Mutations in a minibinder against ferric uptake regulation protein

The target was the bacterial ferric uptake regulation protein.

Target sequence: MPQTEAPGRLQAELLARGVRMTRQRRTILGIIETADQHLDVGMILRKARKADPTIDRVTVYRTIKLLKRHGLVDELDLLHLRGDKHYYERHPQREHLHMACLRCGKVMEFESDLFERLKGQVERDCRFHIIVTRVEMGGYCADCRR

Starting binder sequence: MSEKEIRKMILEELRKYLKEREFDDVESMQDEAMRFLFDNDADEKIAREVSKVLDKYDKMDKRDFLRWLEREIRR

Predicted starting complex, target first:
């Protein structure tokens, strides 16, 4: 959804599914929707509490569970480069790989028609129906490989 | 099974889950504890209780949390 002028996609999708929208839920959705990086729960909670100090971590986890149930966010472990933390991002319109810099921890995304062709080949050659694909790569970003 | 027995079971499973894991920091341990509860559909009353305990002690580490769990399991 490349429309930059549209209302938040996560809120619109949940409303379309009949989910009741509370002020606290709207706050958390806005944080996830506008993030320019992958977020763990600690980051979401800290950002949410700046807007509304009454938000607790149960509210954050409940919102994430709701989003996961509706397929609106992905839960990522990023090759466990930072321990057992889990990160969340909006579920993309198109699957992509995640690249994590082993030095600075920056996470980058890449997409290509090659992934779709590879999945097609797997389904044909292995007679396997793919439900989920996760591709993660560790390496060094442009700044850190210098 | 009674509400108390269910709570005891969930807390024991959480204790077992955390005991065998290593964490880089306190926040990671706390996040994993909460994630475990939600992934296993624990009653939100239990999740709020655990959340309060974790928040009450800004630095409740794994050792201290496991001790709290032991006491609650034995109640």
């Amino acid at each position: 959804m490349p429309q930059t002028e549209a209302p938040g996609r996560l809120q619109a999708e949940l409303l379309a599914r009949g989910v009741r929208m509370t002020r606290q839920r709207r706050t958390i959705l806005g944080i996830i929707e506008t993030a320019d990086q992958h977020l763990d729960v600690g980051m979401i909670l800290r950002k949410a509490r700046k807007a509304d100090p009454t938000i607790d971590r149960v509210t954050v986890y409940r919102t994430i569970k709701l989003l996961k149930r509706h397929g609106l966010v992905d839960e990522l472990d990023l090759l466990h480069l930072r321990g057992d933390k889990h990160y969340y991002e909006r579920h993309p319109q198109r699957e992509h790989l995640h690249m994590a810099c082993l030095r600075c921890g920056k996470v980058m995304e890449f997409e290509s028609d090659l992934f779709e062709r590879l999945k097609g080949q797997v389904e044909r050659d292995c007679r396997f129906h793919i439900i989920v694909t996760r591709v993660e790569m560790g390496g060094y970003c442009a700044d850190c490989r210098r | 099974m009674s509400e108390k027995e269910i709570r005891k079971m969930i807390l024991e499973e959480l204790r077992k889950y955390l005991k065998e894991r290593e964490f880089d920091d306190v926040e990671s341990m706390q996040d994993e504890a909460m994630r475990f509860l939600f992934d296993n559909d624990a009653d939100e009353k239990i999740a709020r209780e655990v959340s309060k305990v974790l928040d009450k002690y800004d630095k409740m580490d794994k050792r201290d949390f496991l001790r709290w769990l032991e006491r609650e399991i034995r109640r």

Binding was never measured, and every structure and outcome described here is a computed prediction.

The first step was A47M, in binder helix 3, where alanine only grazed target V58. The variant showed reduced predicted binding, and the starting design remained the incumbent, the best so far. The mutant could not be placed reliably on the target, so no contacts explained the loss.

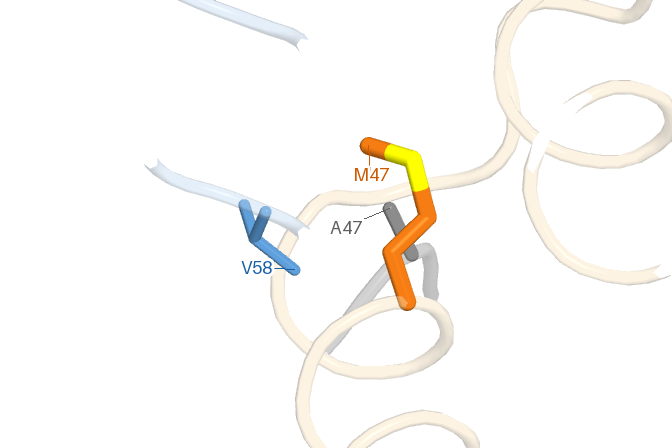
A47M beside target V58, with the old side chain gray, the new one orange and target residues blue. Only one of the repeated predictions is pictured each time, with dashes for its possible hydrogen bonds; the text follows the consensus of the predictions, so the two can differ.

E27Q neutralized a helix 2 glutamate that formed salt bridges with target R46 and K85 while lying near target D40. Given this mutation, the binder was expected to bind worse. Glutamine merely brushed target R57, and binder S51 stopped packing there. The lost attraction probably outweighed any relief from the nearby acid.

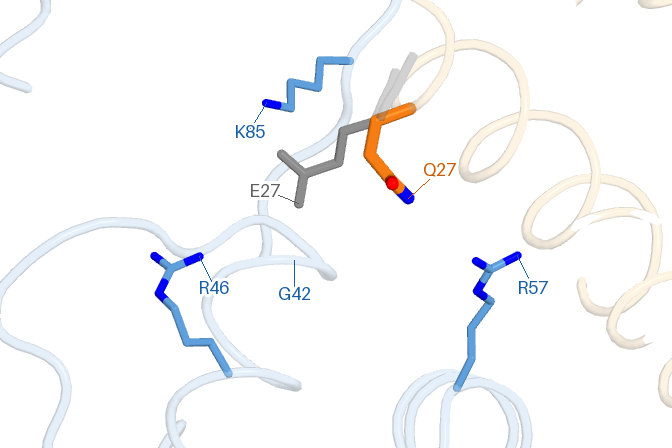
E27Q with target R46, R57 and K85.

Q30Y/E32N altered helix 2, where Q30 hydrogen-bonded to target R57 and E32 lightly touched target D84 and H86. When the pair was introduced, the modelled complex was about as tight as before, and the incumbent stayed. Y30 lay against target R57, and N32 bonded to the backbone of target D84. Binder D25 gained a salt bridge to target K85 while binder E27 lost its bridges, so gains and losses may have cancelled.

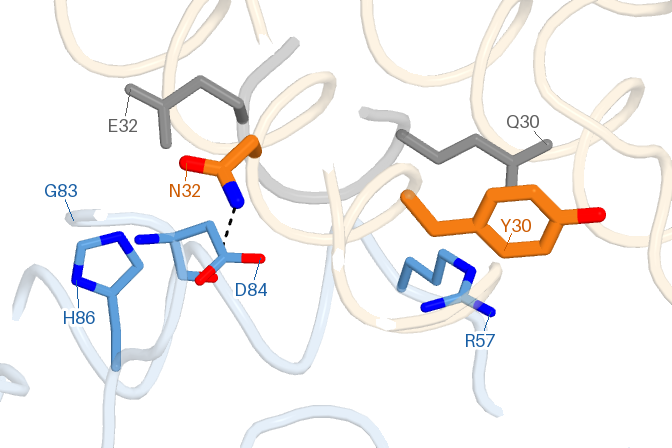
Q30Y/E32N with target R57, D84 and H86.

D24K/M34A replaced a loop aspartate bonded to the backbone of target G83 and a helix 2 methionine resting on target R57 and Y61. Predicted affinity decreased sharply relative to the incumbent. No dependable binding arrangement emerged. Losing methionine's packing could have been responsible, as could reversing the loop charge.

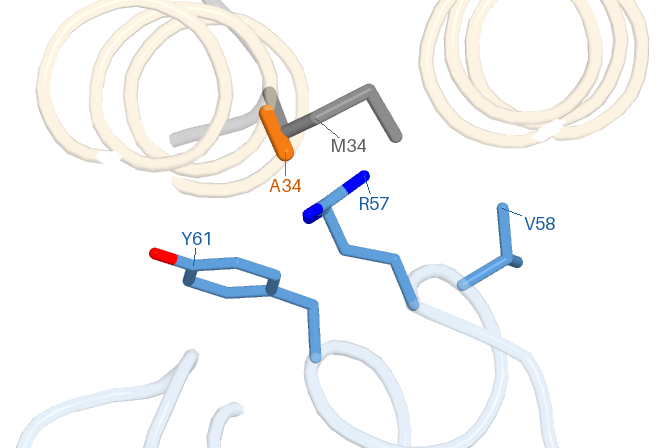
M34A with target R57, V58 and Y61.

In R21K/R48A, the loop residue R21 had been paired with target D84, while R48 in helix 3 had bridged to target D56 and covered V58, near the target's positive R62. The variant showed essentially unchanged predicted binding and was not kept. K21 made no lasting contact, and A48 scarcely reached target V58. Neither salt bridge seemed essential, perhaps partly because removing R48 also removed a repulsion.

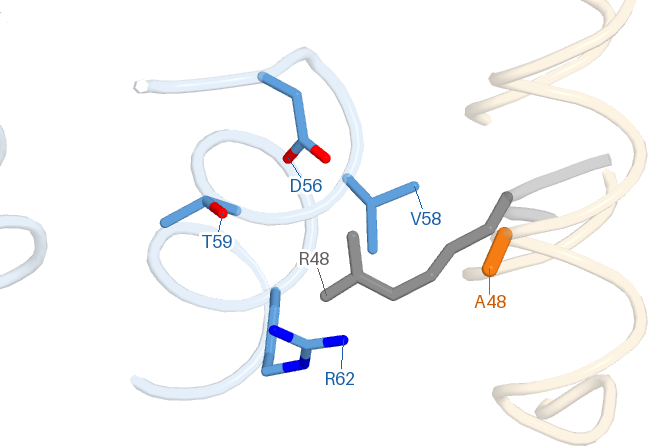
R48A with target D56, V58 and R62.

D24W/R48W put tryptophans at the loop contact with target G83 and the helix 3 contact with target D56 and V58. With these mutations, the binder was predicted to bind worse. W24 leaned on target R82 and W48 on target D56 and V58, while binder E27 lost its bridge to target K85. Aromatic bulk was apparently a poor exchange for polar bonds on this charged surface.

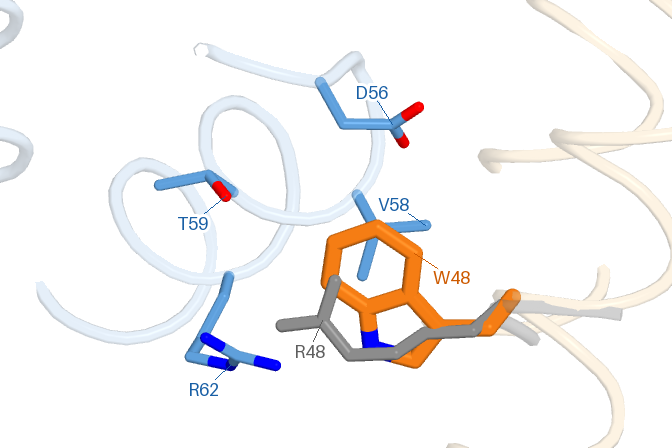
R48W with target D56, V58 and R62.

R21Y/D31Y replaced the loop arginine paired with target D84 and a helix 2 aspartate hydrogen-bonded to target Y61. With both tyrosines introduced, the computed complex was far weaker. The binder's placement was too uncertain to read contacts from. Since R21 had tolerated an earlier change, crowding at position 31 was a plausible but untested cause.

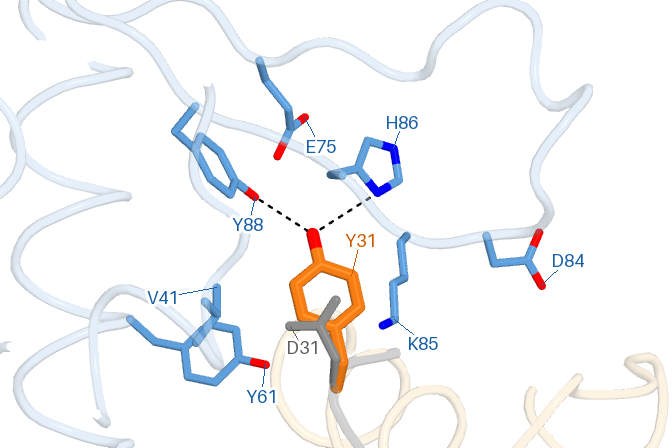
D31Y with target V41, Y61, H86 and Y88.

D24T/F38V changed the loop aspartate bonded to target G83 and a helix 2 phenylalanine lying across target V58, Y61 and R62. Predicted affinity increased, and this variant became the incumbent. T24 packed against target G83 and hydrogen-bonded to target D84. V38 nestled against target Y61, R62 and K65, with a backbone bond to that lysine. Binder D31 gained packing against target Y61, although binder D39 lost its bridge to target K68. Valine may have let the helix settle closer, and threonine may have suited the neighboring acid better, but neither was tested alone.

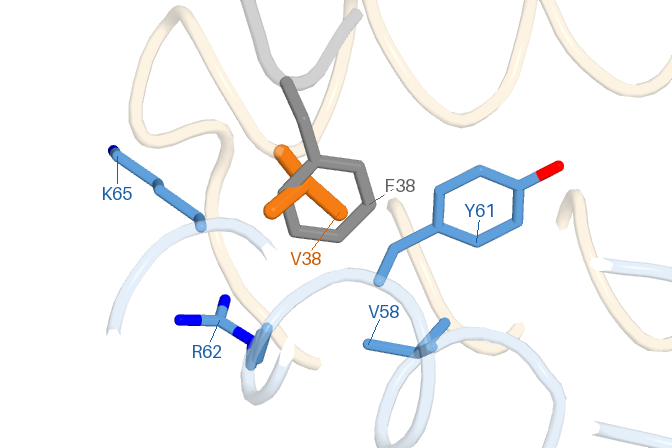
F38V with target V58, Y61, R62 and K65.

On that background, S28E/R48E replaced a helix 2 serine hydrogen-bonded to target D84 and the arginine contacting target D56 and V58. The variant showed greatly reduced predicted binding. E28 only skimmed the target loop from G83 to K85, and E48 hardly met target V58. Each mutation put an acid where the partner had been an aspartate, making repulsion a likely cause. This also fitted the earlier tolerance of neutral alanine at 48.

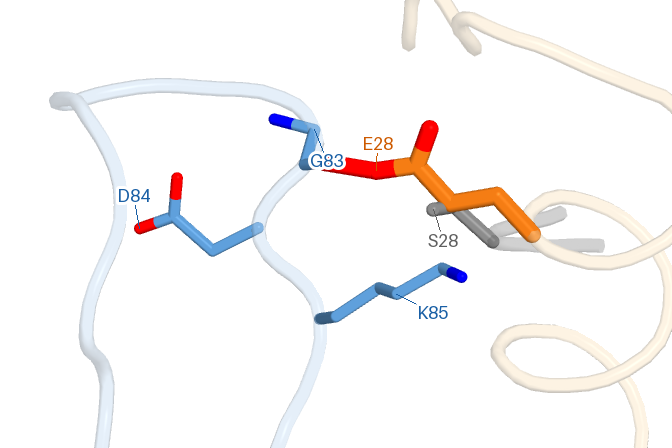
S28E with target G83, D84 and K85.

R35Y/V38Q fell in helix 2. R35 had packed against target Y61 and H86 and bridged to target E75, while V38 had contacted target Y61, R62 and K65. Given this pair, the binder was expected to bind less well. Y35 traded the salt bridge for a hydrogen bond and packing, keeping target H86 but leaving Y61, and Q38 no longer packed against target R62. Poorer coverage of that target helix may have been the cost.

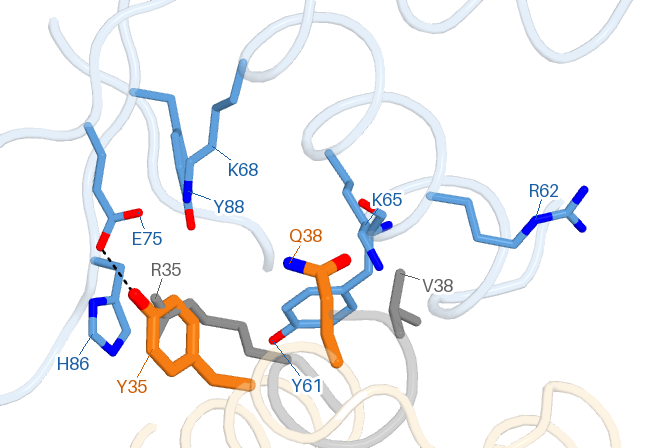
R35Y/V38Q with target Y61, R62, K65, E75 and H86.

D41P/A42K changed the loop after helix 2, where D41 paired with target K65 and A42 grazed target R62. Once they were introduced, the modelled complex was weaker. Neither new residue held a contact, and binder R35 lost its hydrogen bond to target H86. Removing an acid and adding a base probably suited this positive patch badly, and proline may also have distorted the loop.

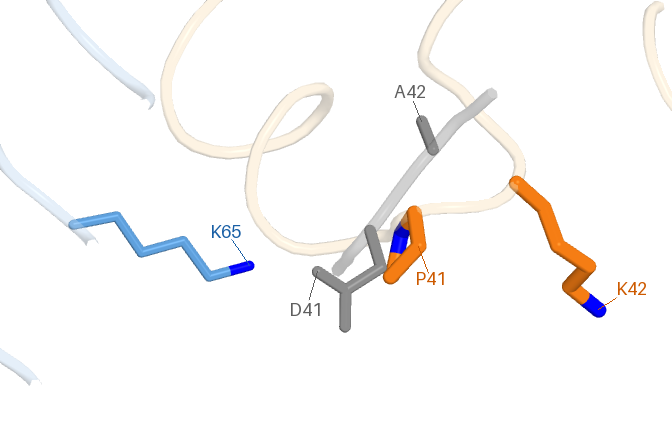
D41P/A42K with target K65.

S51E lengthened a helix 3 residue that hydrogen-bonded to target D56 and rested on target R57. Predicted affinity decreased against the incumbent. E51 gained a salt bridge to R57 and a bond to its backbone, but binder D31 also paired with that arginine and lost its hydrogen bond to target Y61. This rearrangement may have cost more than the glutamate supplied.

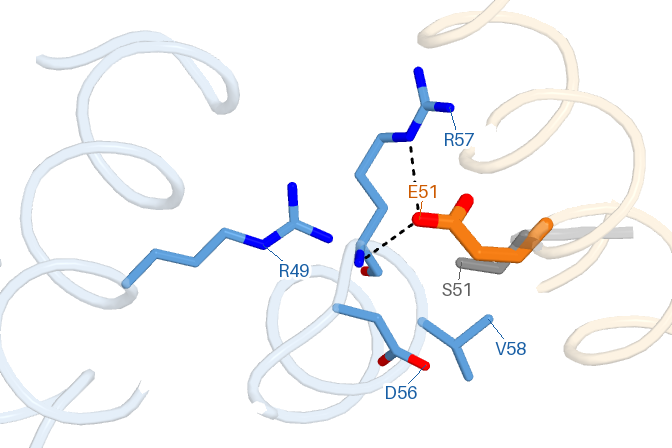
S51E with target R49, D56, R57 and V58.

M34E placed an acid where the helix 2 methionine lay against target R57 and Y61. The variant showed much poorer predicted binding, and no trustworthy placement was found. Together with the earlier pair containing M34A, this suggested that position 34 needed a sizeable nonpolar side chain, even beside an arginine.

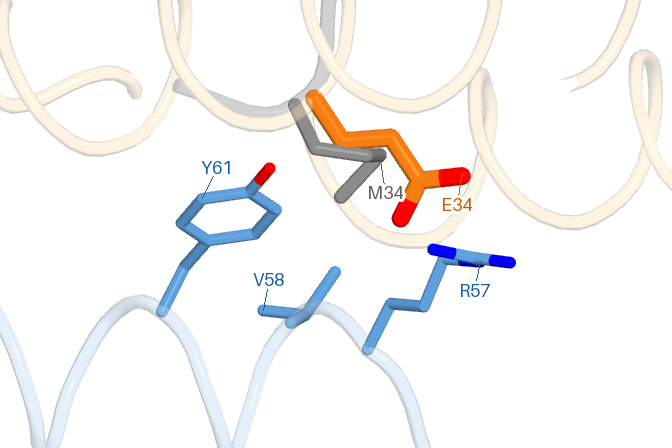
M34E with target R57, V58 and Y61.

D31N/D39E changed helix 2, where D31 bonded to and packed against target Y61, and D39 made a backbone hydrogen bond to target K65. Given these mutations, the binder was predicted to bind better, and they joined D24T/F38V in the incumbent. N31 held target Y61 through a backbone bond, and E39 formed a salt bridge with target K68 despite approaching target E75. Binder F23 and T24 gained contacts with target D84, while binder D25 replaced E27 as the partner of target K85. Longer reach at 39 or less charge at 31 could have helped.

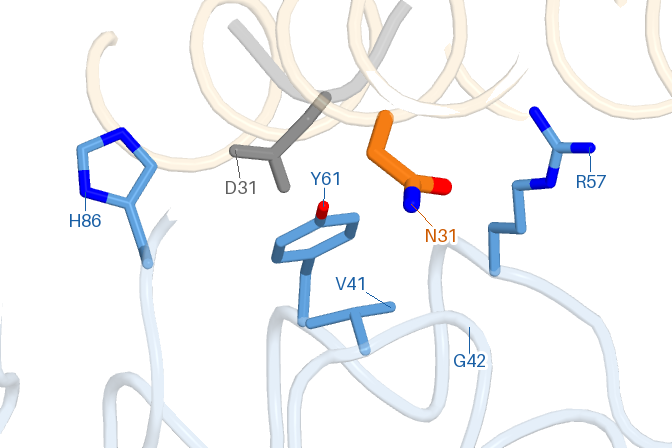
D31N with target V41, R57, Y61 and H86.

Q30E/E32L replaced helix 2 residues hydrogen-bonded to target R57 and H86, respectively. When the pair was introduced, the computed complex was weaker. E30 made a salt bridge with target R57, but L32 found no steady partner and the binder shifted. Binder L37 came against target Y61, while binder F23 and T24 let go of target D84. The new contacts apparently did not repay the loosened hold on that loop.

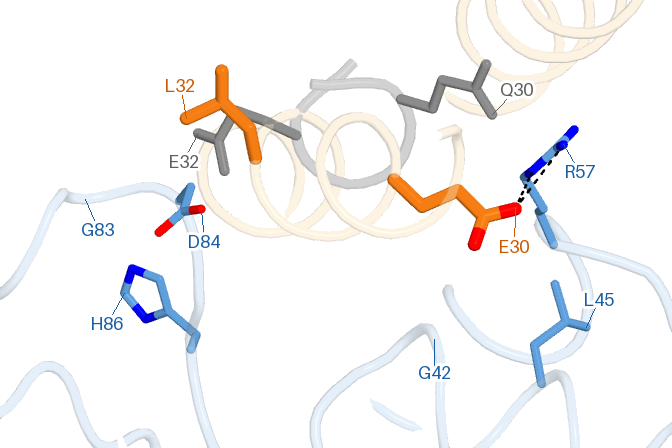
Q30E/E32L with target R57, D84 and H86.

S51E was then tried on the incumbent carrying D31N/D39E, in which the serine only brushed target D56, R57 and V58. Predicted affinity increased, and the mutation was kept. E51 packed against those residues, bridging to R57 and bonding to its backbone despite the nearby negative D56. Binder R21 also gained a bond to the backbone of target G83. The reversal from the earlier attempt probably reflected context: serine now had little to lose, and neutral binder N31 could not form a competing salt bridge with target R57.

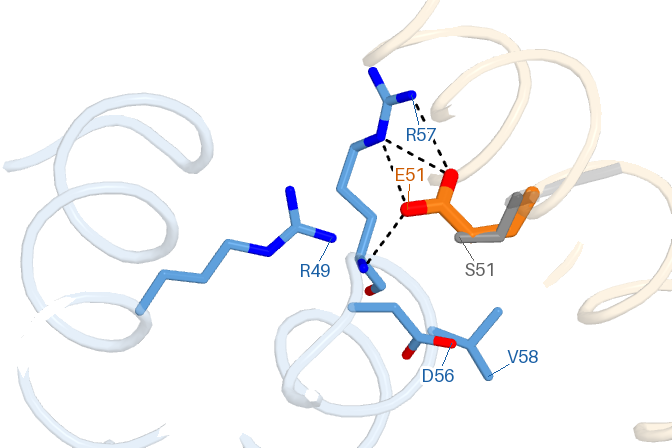
S51E with target R49, D56, R57 and V58.

S28M/E32V put nonpolar side chains on helix 2 in place of hydrogen bonds to target D84 and H86, respectively. The variant showed sharply reduced predicted binding and was dropped. M28 made only glancing contact with target R82 and D84. V32 packed against D84, but binder R21, F23 and T24 lost contacts with the same target loop. Both pairs that enlarged S28 fared very badly, hinting that a small polar residue fitted best, though neither isolated it.

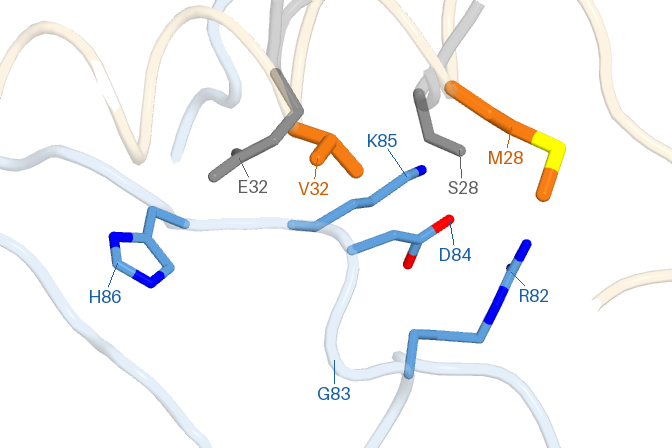
S28M/E32V with target R82, D84 and H86.

The best design overall carried D24T/D31N/F38V/D39E/S51E. It was predicted to bind far better than the start, and its interface was modelled with confidence.

Final binder sequence: MSEKEIRKMILEELRKYLKEREFTDVESMQNEAMRFLVENDADEKIAREVEKVLDKYDKMDKRDFLRWLEREIRR

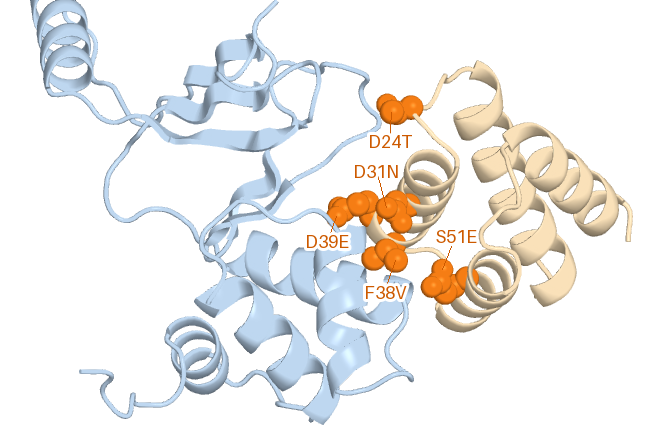
The final complex, with the target pale blue, the binder pale orange and side chains that differ from the start as orange spheres.

The predictions favored a nonpolar center on binder helix 2, with methionine at 34 and valine at 38 covering target R57, V58, Y61 and R62, and arginine at 35 spanning target Y61, H86 and E75. Toward the target loop from G83 to H86, they favored hydrogen-bonding side chains: small ones at binder 24 and 28, and glutamate at 32. Around the center, binder acids at 27, 39, 41 and 51 met target R46, K68, K65 and R57, respectively. Glutamate at 51 helped only once N31 and E39 were present, so a rejected mutation could merit another try after the interface changed.

The predictions disfavored an acid at binder 34, methionine at 47 and glutamine at 27. Less certainly, because the evidence came from paired mutations, they argued against shrinking 34, enlarging 28 or 31, making 32 nonpolar, replacing polar contacts with aromatics, and facing target D56 or D84 with an acid from binder 48 or 28.